A helical minibinder for pyridoxal kinase

The starting design was a 69-residue minibinder that lay across pyridoxal kinase from Enterobacteriaceae, touching it with three helices and a short tail. Every structure and every effect on binding described here was a computational prediction, not an experimental measurement.

Starting design: MEEEFERFKRGLAEVLDEREAYLAENRPGMSAEEREELKRRARDYYEGEFRRALEADPDAYERKFAVIN

Target: MLYPPAISSPPNLIELEILCEHPVNNVEQAIAASRELIAKGPEIVLVKHLARAGISPDRFEMLLVTKDEAWHISRPLVDFGSRQPVGVGDVTSGLLLVKLLQGATVRDALEHVTAAVYEIMIATKSMQEYELQVVAAQDRIAMPEHLFSATQL

Modelled complex:
């Protein structure tokens, strides 16, 4: 077992409940809870896994909330059996930050990150496709991927 | 900044290790060498992007996101 748990990251549902100090049982409540936190300083709340507060219990769902916007996205669950990789949330929030600092809208950043993490987890891409992605990033040729669409709430 | 980068690297490594296990089981025609190269290239690409973002704006992560401590 490695020592330090990752503790400074955007919240999952339970962590959101801890931060706002009340239950969150649906998406509307998650938006409201997120806006309570945003009023205290942060610009964005990413709820990394809506779980029971989500719309579709058989999918992996995230919610991104800003002062003026709320975006929902879902993707298929990726089942690794009894093990769930620790760190999907940290990769997600890190890549989201990358896209935001590159000038993407919150909608586009959320869509990109959801597709990227999904492809990382179950990608069947060949080695040539990964090399092409690296070249495109270096040449700043956009390869937009809207495998999953966010819905404004 | 260095704490956020180490956390990202660790998380990415764990996700890529699970992907490698998945590929080994579901893509038996892919050699171990191909899987390792795929992992290395993905790691280098995403770590590079995140490092560059943190270097450009070291405080952005904590400023933008609500986080649990």
């Amino acid at each position: 077992m490695l020592y330090p748990p990752a503790i400074s990251s955007p919240p999952n549902l339970i962590e959101l409940e801890i931060l706002c100090e009340h239950p969150v049982n649906n998406v509307e409540q998650a938006i409201a809870a997120s806006r309570e936190l945003i009023a205290k300083g942060p610009e964005i709340v990413l709820v990394k896994h809506l779980a029971r507060a989500g719309i579709s219990p058989d999918r992996f769902e995230m919610l991104l909330v800003t002062k003026d916007e709320a975006w929902h996205i879902s993707r298929p669950l990726v089942d690794f059996g009894s093990r769930q990789p620790v760190g999907v949330g940290d990769v997600t929030s890190g890549l989201l930050l990358v896209k935001l600092l590159q000038g993407a809208t919150v909608r586009d950043a959320l869509e990109h990150v959801t597709a990227a993490v999904y492809e990382i987890m179950i990608a069947t891409k060949s080695m040539q496709e990964y090399e092409l992605q690296v070249v495109a990033a270096q040449d700043r040729i956009a390869m937009p991927e809207h495998l999953f669409s966010a819905t404004q709430l | 900044m260095e704490e956020e980068f180490e956390r990202f690297k660790r998380g990415l490594a764990e996700v890529l290790d699970e992907r490698e296990a998945y590929l080994a089981e579901n893509r038996p025609g892919m050699s171990a060498e191909e899987r390792e190269e795929l992992k290395r290239r993905a790691r280098d690409y995403y770590e590079g992007e995140f490092r560059r973002a943190l270097e450009a704006d070291p405080d952005a992560y904590e400023r933008k996101f609500a986080v649990i401590n």

On the binder's first helix, F8 lay against target V91, G94 and L95, L12 met target V91, and R19 hydrogen bonded to the backbone of target I120. The second helix ran from target M127, Y130 and E131 to a nonpolar patch around V98. The third set Y61 and F65 against target L97 and its neighbors, while the backbone of binder K64 paired with that of target E43 and I44. The tail lay along target S8 and S9.

Step 1 changed E to V at position 14 and R to H at position 41, and the variant scored below the starting design. Binder E14 had rested on target V86, and R41 had formed a salt bridge with target E131. Histidine is shorter than arginine and mostly uncharged, so it probably could not keep that bridge. However, the variant could not be placed reliably, and neither substitution was tried alone.

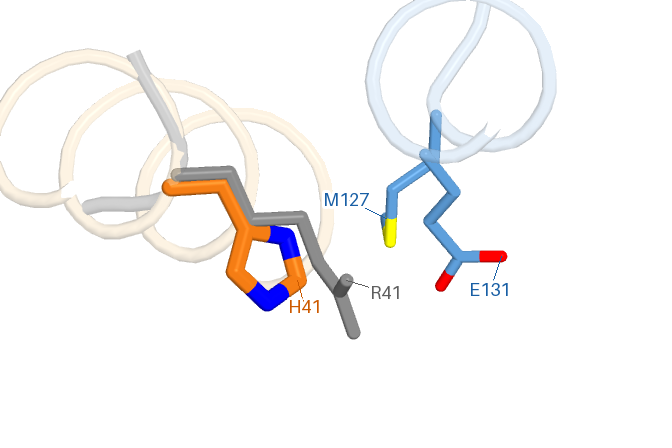
R to H at position 41 near target M127 and E131, with the variant laid onto the earlier pose, the old side chain in gray, the new one in orange and target residues in blue. Dashes in these pictures mark polar contacts in a single prediction; only those that persist from model to model count as bonds in the text.

Step 2, K to L at position 64, scored far above the starting design and became the running best. The lysine, on the third helix, had made a salt bridge with target E43. Leucine packed against E43 instead and kept the backbone hydrogen bonds to E43 and I44. In the tail, binder V67 gained contacts with target L19, L37 and P42, while a few others lapsed, including the hydrogen bond from binder Y61 to target S93. An exposed salt bridge often contributes little because water competes for both charges, and the new nonpolar packing may have been worth more.

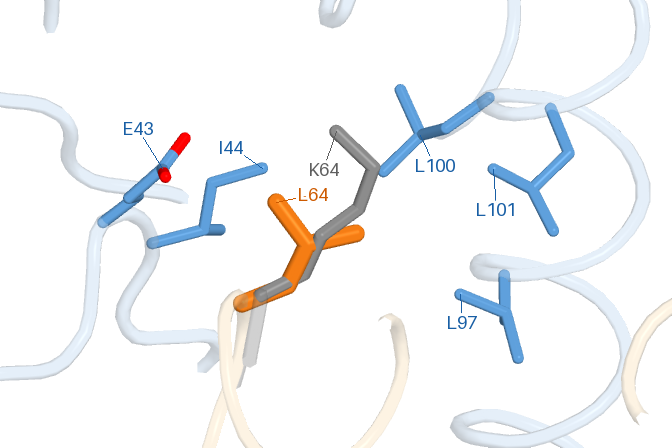
K to L at position 64, with target E43, I44, L97, L100 and L101.

Step 3 changed E to A at position 18. It scored above the running best and was carried forward. This first-helix glutamate had touched target F80 and R83, and alanine kept both while also meeting P85. Alanine favors helices and has no charge to bury beside a phenyl ring and a proline, and either property could have helped.

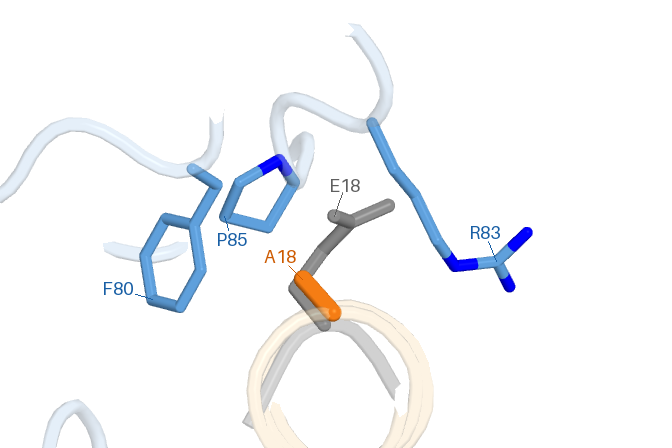
E to A at position 18, beside target F80, R83 and P85.

Step 4 combined A to M at position 42 with N to L at position 69. The pair scored above the running best, and both were kept. On the second helix, A42 had made no lasting contact, whereas methionine reached target E119, I120 and Y130. At the tip of the tail, N69 had hydrogen bonded to the backbone of target P4 and rested on P5, and leucine only grazed them. Binder Y22 and L23 also gained contact with target I122, and R19 with target F80. A long, flexible side chain filling a gap at position 42 was a plausible explanation, but the effects of the two substitutions were not separated.

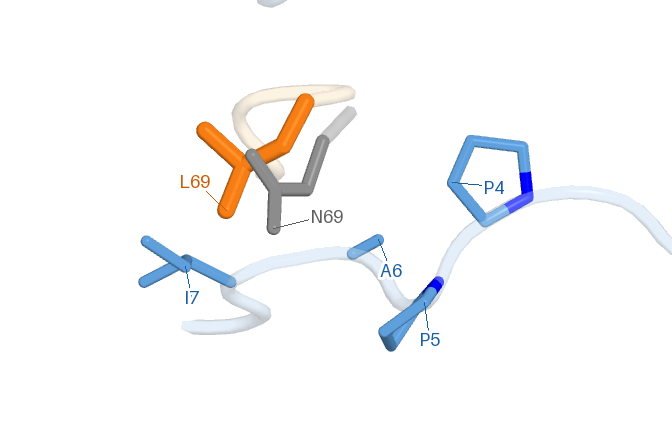
N to L at position 69, near target P4, P5, A6 and I7.

In step 5, L to A at position 38 scored far below the running best. The leucine, on the second helix, had packed against target Y130, and alanine touched M127 instead. Binder L12 and V15 both lost contact with target I120. New contacts, including a hydrogen bond from binder Y46 to target Y130, evidently did not compensate. Leucine's fit against the aromatic ring may have helped seat both helices.

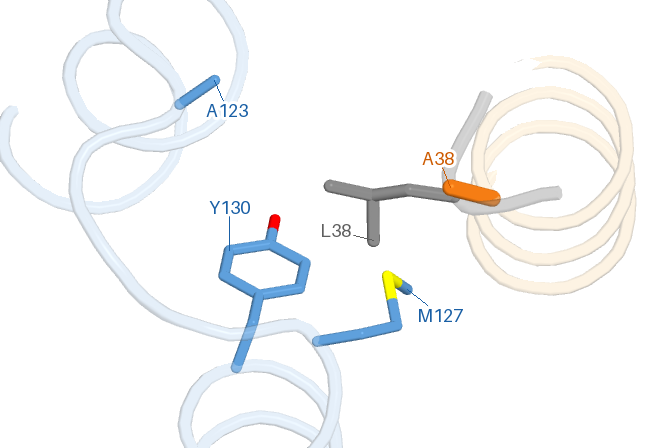
L to A at position 38, with target A123, M127 and Y130.

Step 6 tried L to M at position 38, which scored below the running best. Methionine also traded target Y130 for M127, and binder Y22 and L23 came away from target I122, although binder D17 gained a salt bridge with target R83. The smaller penalty than with alanine suggested that nonpolar bulk counted for something, but could not replace leucine's shape.

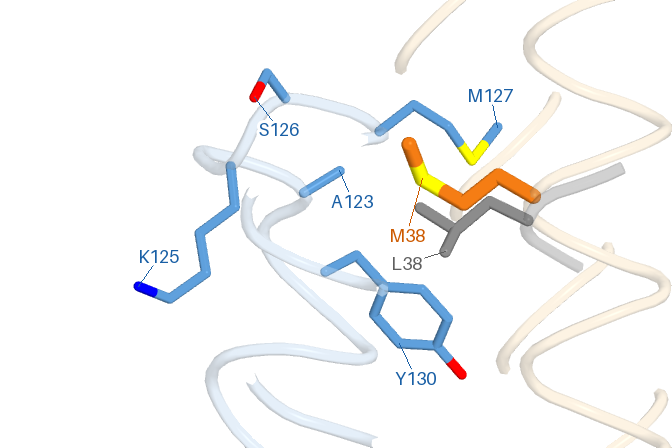
L to M at position 38, among target A123, K125, S126, M127 and Y130.

With Y to Q at position 61, step 7 scored far below the running best. The tyrosine, on the third helix, had lain against target S9, S93 and L97. The variant had no dependable pose, so its contacts were unknown. Glutamine can form hydrogen bonds but lacks a broad, flat ring, which was probably what this surface needed.

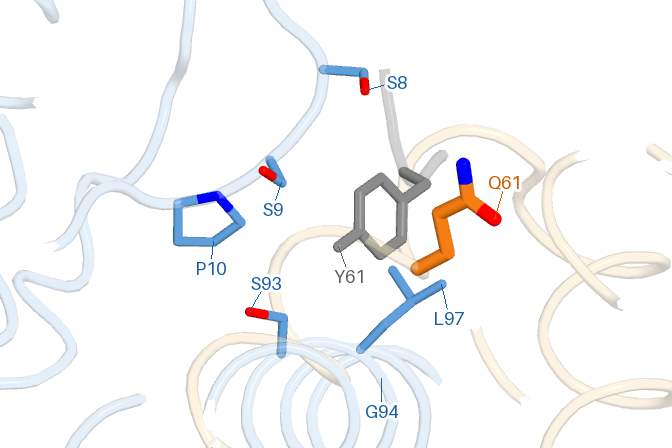
Y to Q at position 61, overlaid on the earlier pose near target S9, S93 and L97.

Step 8 changed R to F at position 19 and scored far below the running best. From the first helix, arginine had packed against target F80 and M121 and hydrogen bonded to the backbone of I120. Phenylalanine touched target I120, A123 and M127, but its ring has no hydrogen bond donor. Binder L12, V15 and A18 also lost contacts, suggesting that the arginine had helped hold this stretch of helix in place.

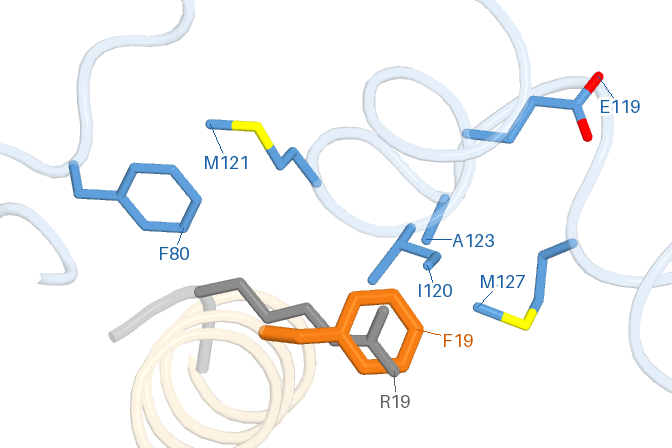
R to F at position 19, with target F80, I120, M121, A123 and M127.

Step 9 paired R to L at position 27 with R to Y at position 63, and the result scored far below the running best. R27, in the loop after the binder's first helix, had hydrogen bonded to the backbone of target A123 and K125. R63, on the third helix, had only brushed target G41, P42 and E43. A leucine side chain cannot make those hydrogen bonds, which made position 27 the likelier cause, though a double substitution with an uncertain pose could not establish it.

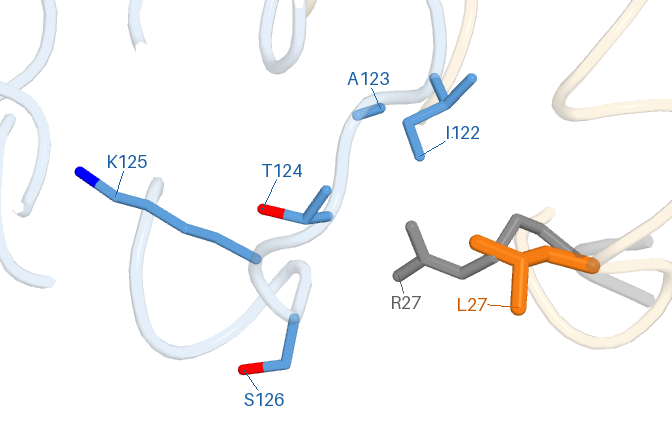
R to L at position 27, overlaid on the earlier pose beside target I122 through S126.

Step 10, F to Q at position 8 together with D to A at position 57, scored far below the running best. Binder F8 had covered target V91, G94 and L95, whereas the loop residue D57 had scarcely reached target L101. No reliable pose emerged. A glycine in a helix leaves a shallow hollow that a ring can cover, and a polar amide was presumably a poor replacement, although position 57 may also have contributed.

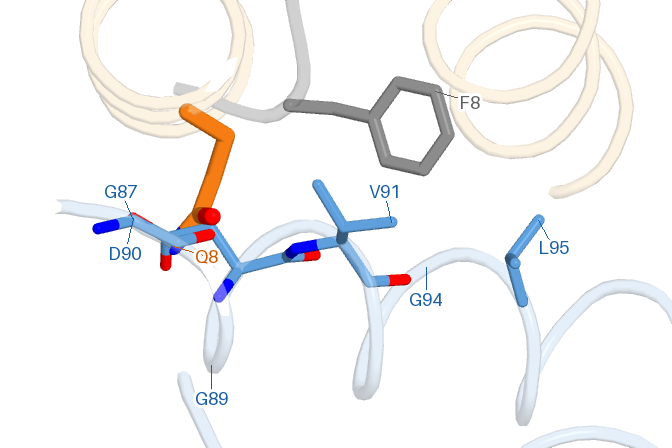
F to Q at position 8, overlaid on the earlier pose near target V91, G94 and L95.

Step 11 changed L to K at position 12 and L to Q at position 54, scoring far below the running best. Binder L12 had sat against target V91 and I120, while L54, on the second helix, had made only glancing contact with target L97. The modelling did not settle on a placement. Burying a lysine's charge between nonpolar side chains would be costly and could explain the result, but that substitution was not isolated.

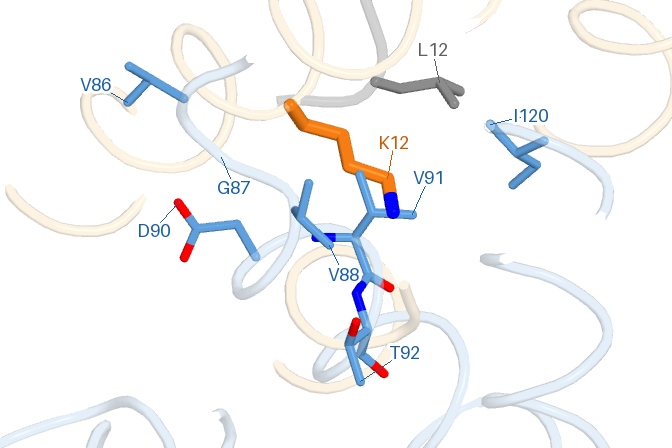
L to K at position 12, overlaid on the earlier pose near target V88, V91 and I120.

In step 12, R to Y at position 27 and F to L at position 65 together scored far below the running best. Binder R27 had bonded to the target backbone at A123 and K125, and binder F65 had nestled among target P10, I44, L96 and L97. Tyrosine cannot reproduce arginine's set of hydrogen bond donors, and leucine fills less space than phenylalanine. Either could have mattered, and there was no trustworthy pose to tell them apart.

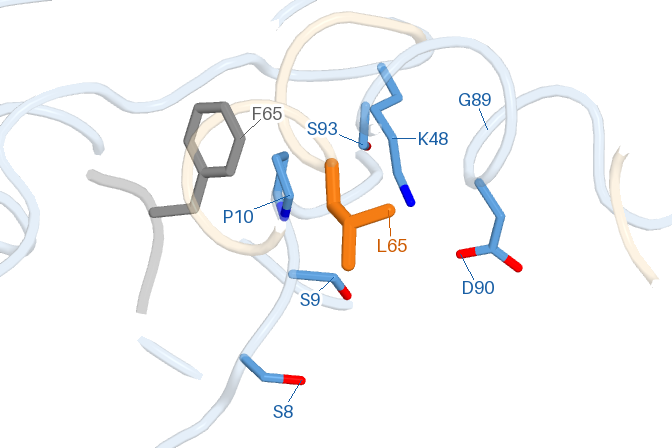
F to L at position 65, overlaid on the earlier pose with target S8, S9, P10, K48, D90 and S93.

Step 13 changed F to W at position 8. It scored far below the running best. Tryptophan stayed on target G94 but met D90 and L97 in place of V91 and L95. Further along the helix, binder V15 lost target I120, and R19 lost target F80 and M121. The larger ring apparently did not fit the same hollow. Together with step 10, this suggested that the site was sensitive to size and possibly to polarity.

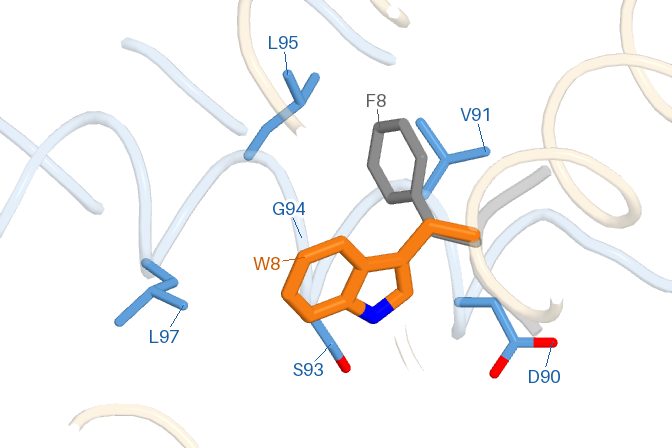
F to W at position 8, with target D90, V91, G94, L95 and L97.

Step 14, F to A at position 50, scored below the running best. The second-helix phenylalanine had spanned target G94, L97 and V98, and alanine hardly reached V98. Some distant contacts went too, including the hydrogen bond from binder R27 to the backbone of target K125. Removing the ring probably left part of the nonpolar patch uncovered.

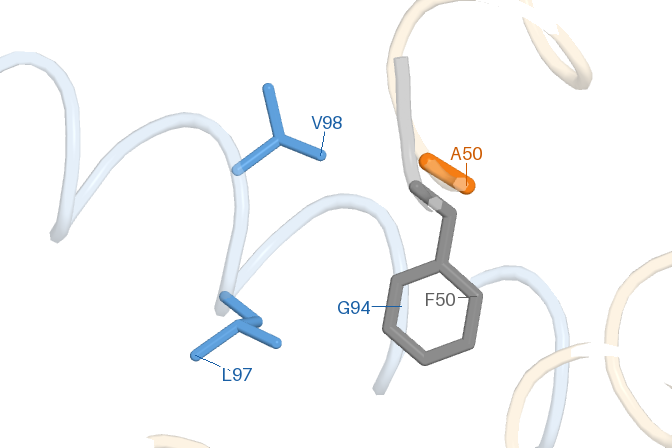
F to A at position 50, facing target G94, L97 and V98.

Step 15 joined E to A at position 49 with L to H at position 69, and this design scored below the running best. On the second helix, E49 had leaned on target V98 and hydrogen bonded to Q102, whereas alanine only skimmed V98 and I141. Binder L69 had lightly touched target P4 and P5, and histidine made no persistent contact. More was lost at position 49, so it may have been the main cause, though contacts also shifted elsewhere and the two changes were not separated.

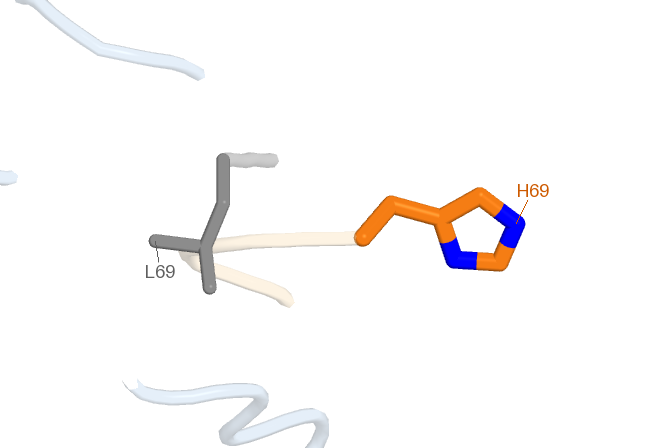
L to H at position 69, with the old binder laid onto the new pose and no target residue near enough to draw.

Step 16 changed E to K at position 49 and A to I at position 66. The variant scored far below the running best. Binder E49 had contacted target V98 and Q102, and A66, in the binder's tail, had rested on target S8. Lysine reversed the charge at one site, and isoleucine may have crowded the other. The pose was too uncertain for contacts to explain the result.

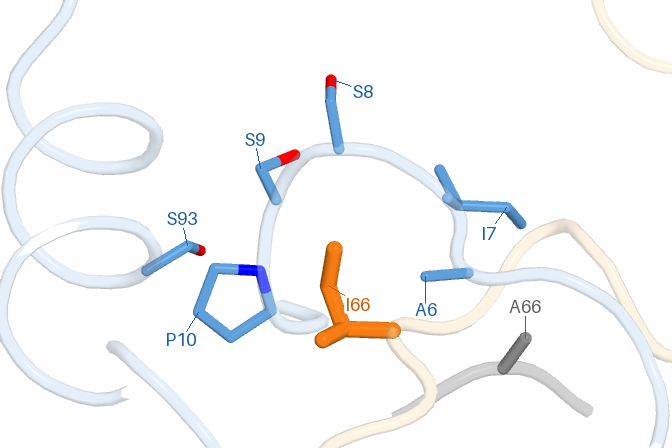
A to I at position 66, near target A6 through P10 and S93.

With L to I at position 38 and F to I at position 50, step 17 scored far below the running best. Like alanine and methionine before it, isoleucine at position 38 touched target M127 instead of Y130. At position 50 it kept target G94 and V98 but lost L97. The salt bridge from binder R7 to target D90 also disappeared, as did the contacts of binder V15 with target I120 and M121. Both positions remained hydrophobic, so shape seemed to matter, perhaps because isoleucine branches close to the backbone. Each substitution's share was unknown.

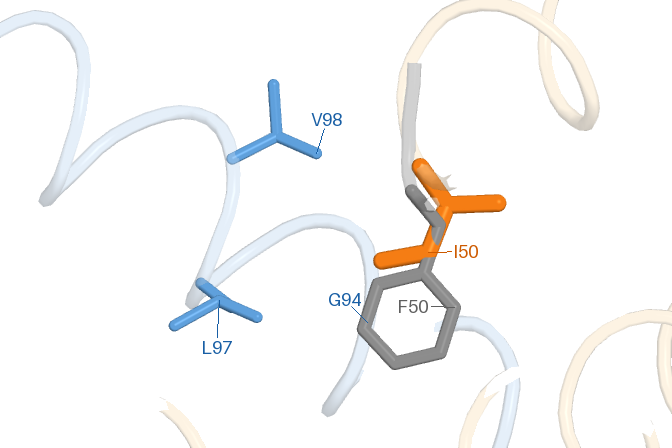
F to I at position 50, facing target G94, L97 and V98.

Step 18 changed R to L at position 63 and L to A at position 64, and scored far below the running best. Binder R63 had been at the fringe of target G41, P42 and E43, while L64 had packed against target E43 and paired with the backbone of E43 and I44. Alanine could in principle keep those backbone bonds, so lost side-chain packing was a possible cause, consistent with step 2. The variant could not be placed with confidence, however, and a role for position 63 was not excluded.

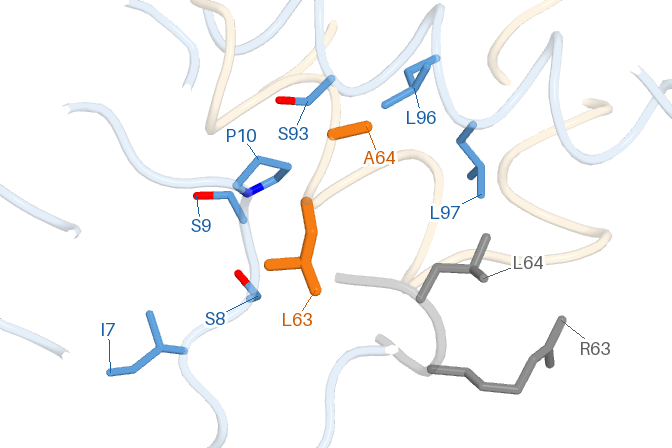
L to A at position 64 and R to L at position 63, overlaid on the earlier pose with target I7 through P10, S93, L96 and L97.

The best design overall was the one made in step 4. It carried K to L at position 64, E to A at position 18, A to M at position 42 and N to L at position 69. It scored far above the starting design, and its interface was predicted with confidence.

Final design: MEEEFERFKRGLAEVLDAREAYLAENRPGMSAEEREELKRRMRDYYEGEFRRALEADPDAYERLFAVIL

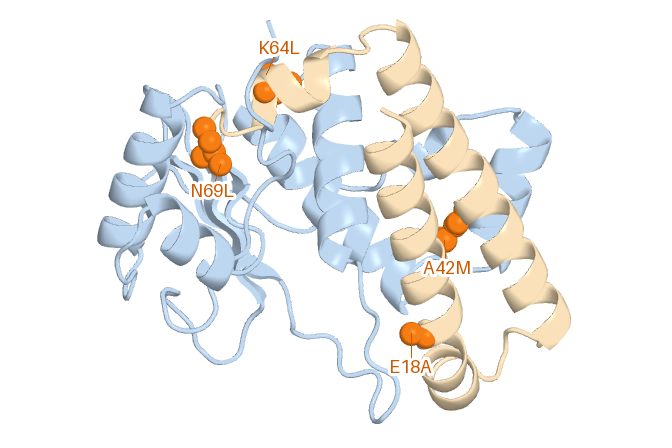
The whole final complex, with the target in pale blue, the binder in pale orange and the side chains that differ from the start as orange spheres.

The predictions favored a binder that covered the target's nonpolar surfaces with closely fitting side chains. Along the target helix from V91 to V98, that meant phenylalanine at binder positions 8 and 50 and tyrosine at 61, with paired substitutions also pointing to leucine at 12 and phenylalanine at 65. Near target I120 and Y130, they favored leucine at binder position 38 and possibly methionine at 42, which was introduced together with leucine at 69. Leucine was preferred to lysine at position 64, where the backbone paired with target E43 and I44, and alanine to glutamate at position 18, beside target F80 and P85.

Polar side chains were favored at several sites where they had specific partners. The clearest case was binder R19, bonded to the backbone of target I120, with less direct support for binder R27, R41 and E49. The changes to avoid, as far as the predictions showed, were removing those hydrogen bonds, putting polar or charged groups on the nonpolar face, stripping away aromatic rings, and assuming that one hydrophobic residue could stand in for another, as with tryptophan at position 8 or methionine at position 38.